User: The target is a bacterial acyl-CoA thioesterase.

Target sequence: MDLDLSRGVASSTHLIMPDDTNPLGSLFGGRAVEWMDIAAGLAAIRLCAHHCVTASIERLDFRVPVRWGQVAVVEAQVIGVGRTSMQVQVNMYREDPKTGQRELCTRGLFHMVALDDKGKPTPVLSAPAEGERV

Starting binder: DEEFDEEALARFGLDPEQMRDVVRYLRRRLGPRRARRILRRLYESLRRRGFPGLSFEEFLELVE

Model: All structures and binding changes discussed here are computational predictions, not experimental observations.

User: What happens with L14Y, V22T, Y25K and R48F in the binder? L14 touches target W68, V22 touches target P97, and R48 pairs with target D19. Y25 lies against target V71, E95 and P97, hydrogen-bonding to E95.

Model: This design is predicted to bind far more weakly, with no reliable placement on the target. Losing both an aromatic ring and a salt bridge may be costly, but the four effects cannot be separated.

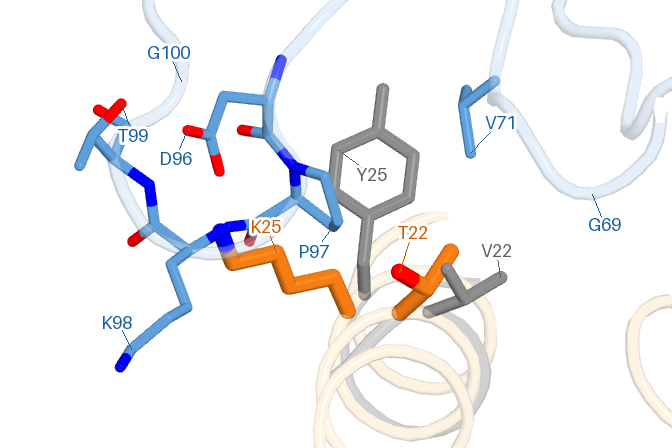
Binder V22T and Y25K near target V71, P97 and K98, with old side chains gray, new ones orange and target residues blue. In every panel, a dashed line is a polar contact in that particular model; the text goes by what most predictions agree on, which may be fewer bonds.

User: How about D21T, Y25D, R29Q and L46I? Besides Y25's contacts, D21 touches target K98, R29 hydrogen-bonds to target T13, and L46 rests on target W68.

Model: The modelled interface deteriorates sharply, leaving the binding position uncertain. One possible cause is that aspartate at 25 puts a negative charge near target E95.

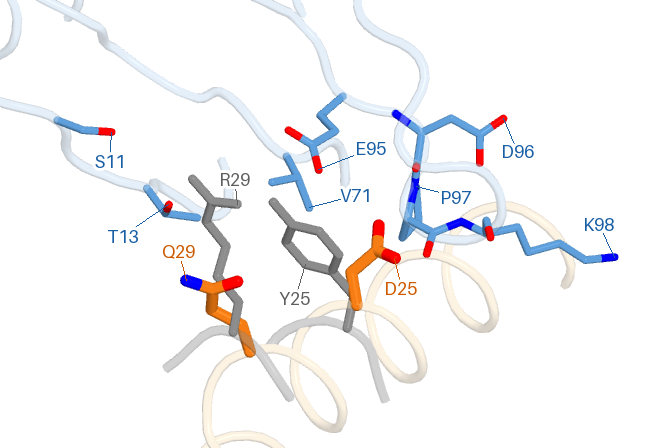
Binder R29Q and Y25D near target T13, V71 and E95.

User: And L46E with R49Q? L46 contacts target W68, while R49 packs against target P18, hydrogen-bonds to its backbone and pairs with target D19.

Model: The pair is predicted to be very damaging, and no dependable complex emerges. Glutamate probably suits a tryptophan surface poorly, though R49Q may contribute.

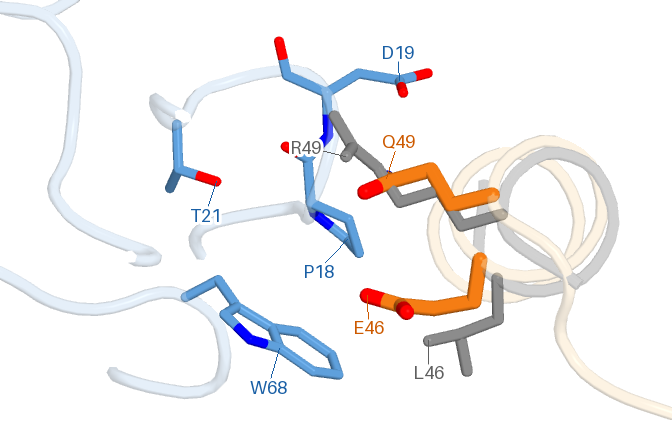
Binder R49Q and L46E near target P18, D19 and W68.

User: What does I38P do? I38, in the binder's third helix, touches target L15.

Model: Predicted binding is much weaker, with no settled arrangement. Proline lacks a backbone amide hydrogen and likely distorts this helix.

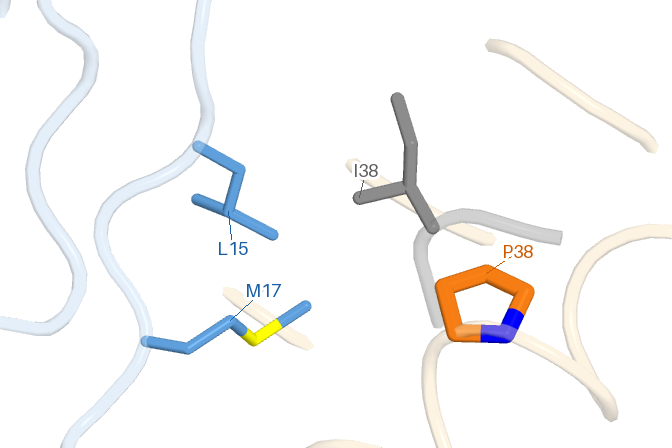
Binder I38P near target L15 and M17.

User: What about Y25F, in the second helix? It removes the hydroxyl from the tyrosine that hydrogen-bonds to target E95.

Model: It is predicted to be tolerated, without a gain, so the parent sequence keeps Y25. Phenylalanine retains the packing and adds target T13, while binder R29 gains a salt bridge to target E95. The ring seems to matter more than its hydroxyl.

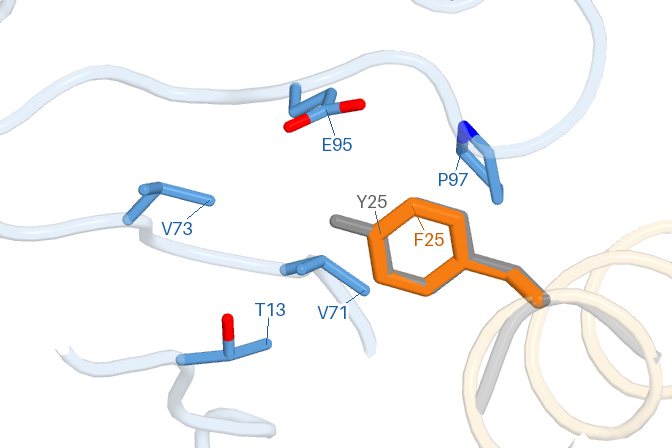
Binder Y25F near target T13, V71, E95 and P97.

User: How do L14V, Y25K, R29F and R49W fare? The old residues contact the target at W68, the V71/E95/P97 patch, T13 and P18/D19, respectively.

Model: Together they are predicted to be highly damaging, and the binder cannot be placed reliably. Losing the ring at 25 is again a suspect, but only one of four.

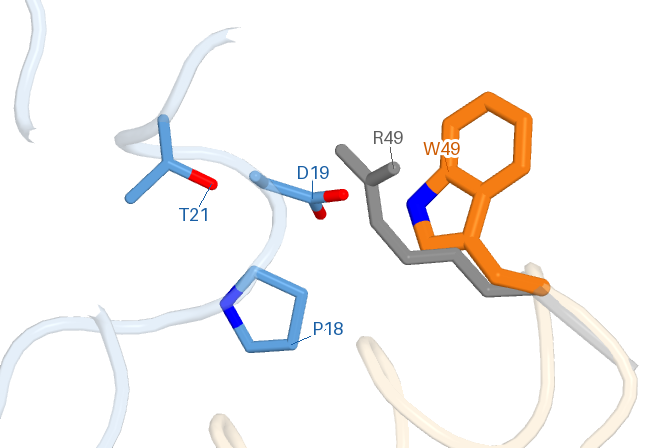
Binder R49W near target P18, D19 and T21.

User: What about L14I with L42Y? Loop residue L14 touches target W68, and L42, in the third helix, contacts target L15, M17, P18 and W68.

Model: This design is predicted to bind more tightly and becomes the parent sequence. I14 still touches target W68, and Y42 keeps leucine's partners while adding target G69. Binder R49 trades its salt bridge for hydrogen bonding to target T21. The larger ring may fill this hydrophobic patch better, although the two substitutions come together.

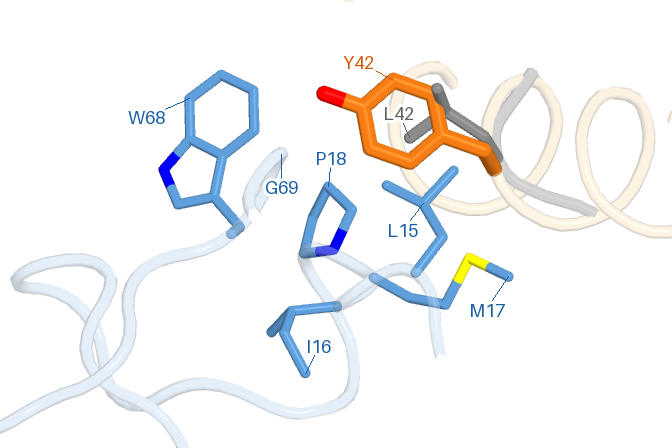
Binder L42Y near target L15, M17, P18, W68 and G69.

User: And F12L with R49V? F12 only grazes target W68, while R49 lies against target P18 and hydrogen-bonds to target P18 and T21.

Model: The modelled interface deteriorates greatly. L12 still grazes target W68, but V49 loses the hydrogen bonds and scarcely reaches target P18. Valine may be too short and favors helices poorly, while F12L could disturb the binder's own packing.

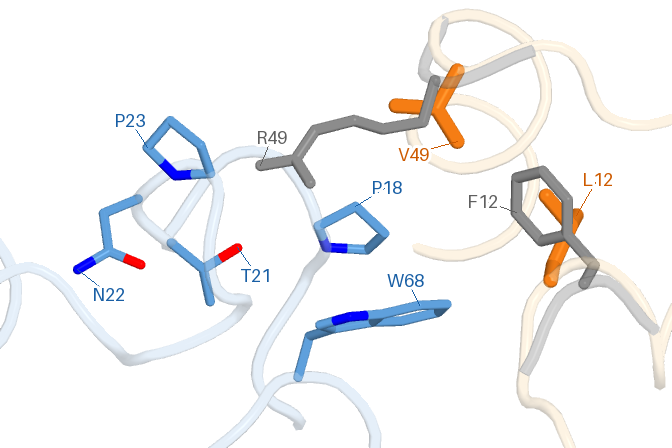
Binder R49V and F12L near target P18, T21 and W68.

User: What if R49L alone replaces that arginine and its contacts with target P18 and T21?

Model: It is predicted to be advantageous and joins the parent sequence. L49 rests on target P18 without any hydrogen bonds, so those appear dispensable. Leucine reaches farther than valine and is comfortable in a helix, which may suit it to covering the proline ring.

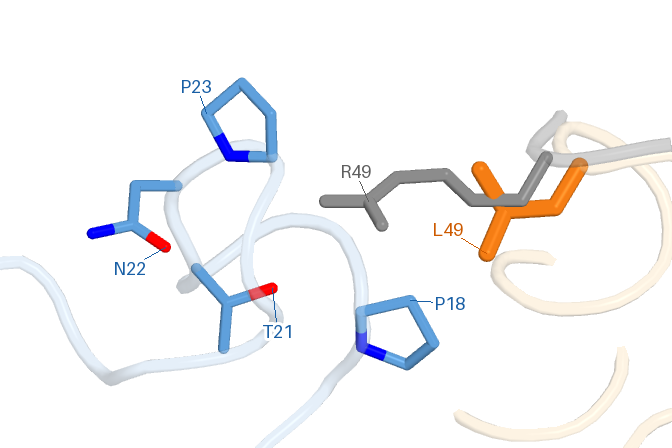
Binder R49L near target P18, T21 and P23.

User: How about D21N and Y42V? D21 touches target P97 and K98, and Y42 spans target L15, M17, P18, W68 and G69.

Model: Binding is predicted to be far weaker, with no convincing complex. Valine probably leaves much of tyrosine's patch uncovered, though removing a negative charge near target K98 could also matter.

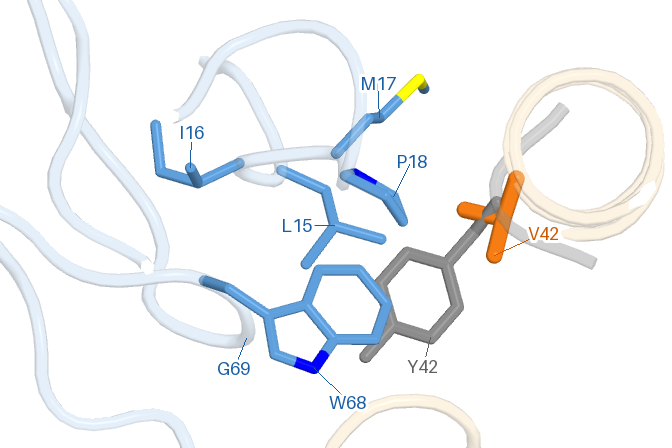
Binder Y42V near target L15, M17, P18 and W68.

User: What follows from A10E, I38V, S45Q and F51L? A10 and F51 have no consistent target contacts. I38 touches target L15, while S45 touches target P18 and hydrogen-bonds to target D19.

Model: The modelled interface improves, and all four enter the parent sequence. V38 contacts target L15 and M17. Q45 keeps serine's interactions and adds packing against target M17 and D19, while E10 and L51 still make no steady contact. Binder L26 gains target L15, but I14 loses target W68 and V22 loses target L15 and V71. Better coverage of target M17 may help, but no single substitution can be credited.

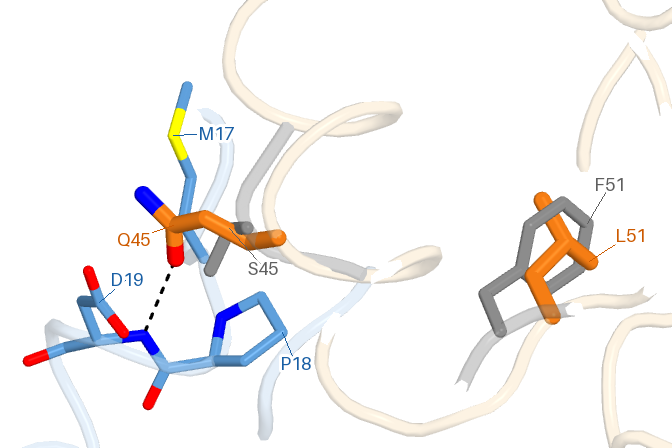
Binder S45Q and F51L with target M17, P18 and D19.

User: And Y25D, R29Q, V38H and L46F? Y25 covers target T13, V71, E95 and P97, and R29 bonds to target T13 and E95. V38 touches target L15 and M17, and L46 touches target W68.

Model: This design is predicted to bind much more weakly, and its placement is unreliable. Plausibly, target E95 loses two partners and faces a like charge, though bulkier residues at 38 and 46 may also fit badly.

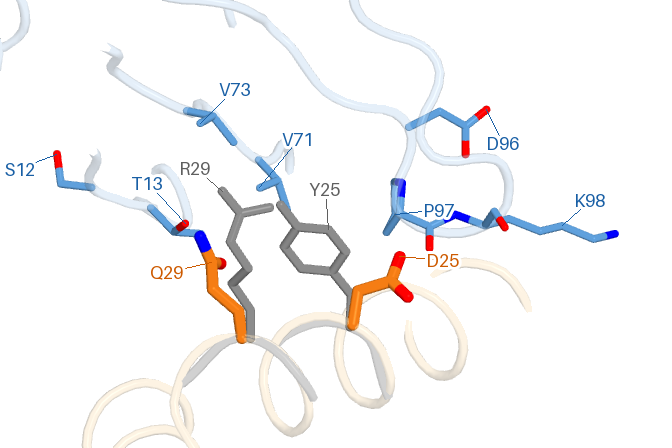
Binder Y25D and R29Q near target T13, V71 and P97.

User: What about D21E, Y25P, L30H and L49Q? Alongside Y25's patch, D21 contacts target P97 and K98, L30 brushes target T13, and L49 covers target P18.

Model: The modelled interface deteriorates severely, with no trustworthy geometry. Proline at 25 removes the ring and probably disrupts the second helix, but the other substitutions may share the blame.

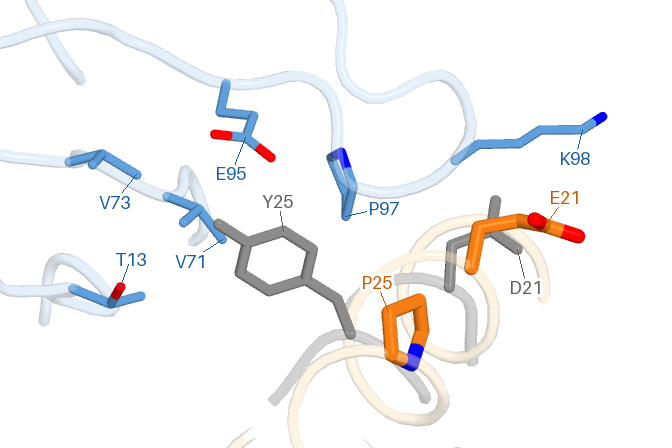
Binder Y25P and D21E near target V71, E95, P97 and K98.

User: What does Y42M do alone, replacing the ring that spans target L15, M17, P18, W68 and G69?

Model: It is predicted to be very damaging, leaving no well-defined complex. Hydrophobicity alone seems insufficient, perhaps because flexible methionine lacks tyrosine's broad, rigid face.

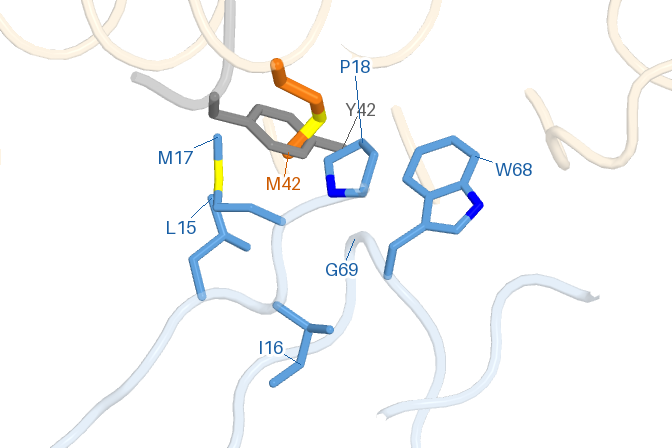
Binder Y42M near target L15, M17, P18 and W68.

User: How about V38K with R41K? Both old residues touch target M17, and V38 also touches target L15.

Model: Predicted binding is weaker. K41 keeps its contact, but K38 loses target L15 and only skims target T13 and M17. That points tentatively to position 38, where a charge is poorly matched to greasy neighbors.

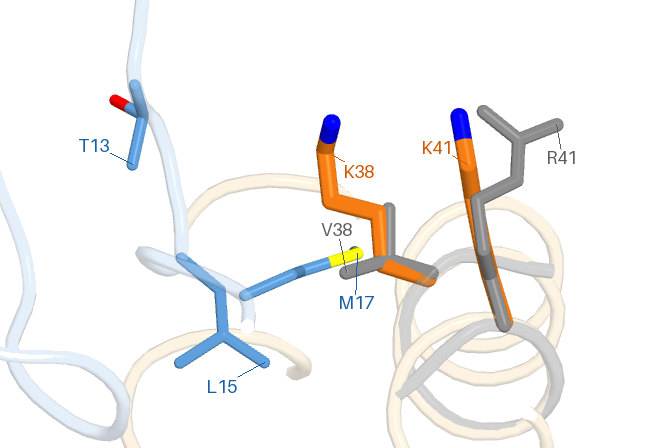
Binder V38K and R41K near target T13, L15 and M17.

User: And Y42L, which restores leucine where tyrosine contacts target L15, M17, P18, W68 and G69?

Model: The modelled interface deteriorates, though less than with methionine. L42 keeps only target M17 and W68. Binder V22 regains target L15, but D21 loses target P97 and Q45 loses a hydrogen bond to target D19. This isolated reversal suggests that tyrosine's wider reach contributed to the earlier gain.

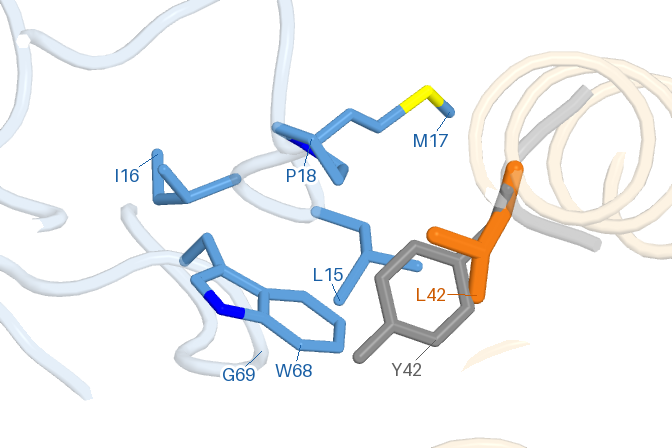
Binder Y42L near target L15, M17, P18, W68 and G69.

User: Which design is best overall?

Model: The one carrying A10E, L14I, I38V, L42Y, S45Q, R49L and F51L. It is predicted to bind far more tightly than the starting binder, with a confidently modelled interface.

Final binder: DEEFDEEALERFGIDPEQMRDVVRYLRRRLGPRRARRVLRRYYEQLRRLGLPGLSFEEFLELVE

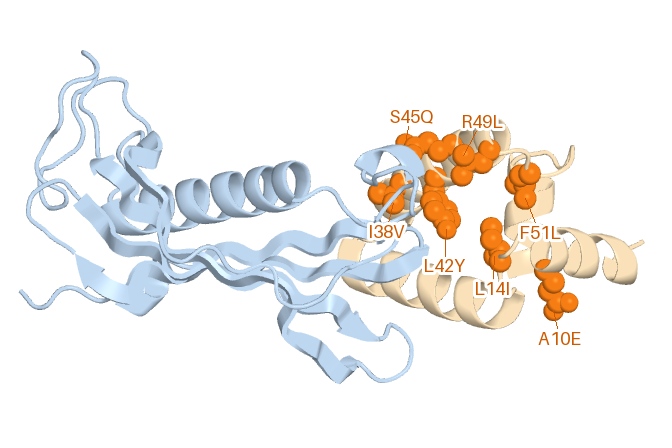
The whole final complex, with the target pale blue, the binder pale orange and substituted side chains as orange spheres.

User: What does this target want from a binder?

Model: The predictions favor two helices, each presenting an aromatic ring. At binder position 42, tyrosine covers target L15, M17, P18, W68 and G69. At 25, tyrosine or phenylalanine lies over target T13, V71, E95 and P97.

Around these rings, the predictions favor leucine at 49 against target P18. The best design also uses valine at 38 against target L15 and M17, and leucines at 26 and 46 against target L15 and W68, respectively. Its polar contacts come from binder Q45 and R48 to target D19, and from binder R29 to target T13 and E95, though these are not tested individually.

The predictions argue against proline within these helices and against leucine or methionine in place of Y42. With less certainty, since the evidence comes from combined substitutions, they also disfavor valine at 42 or 49 and charged residues at 25, 38 or 46.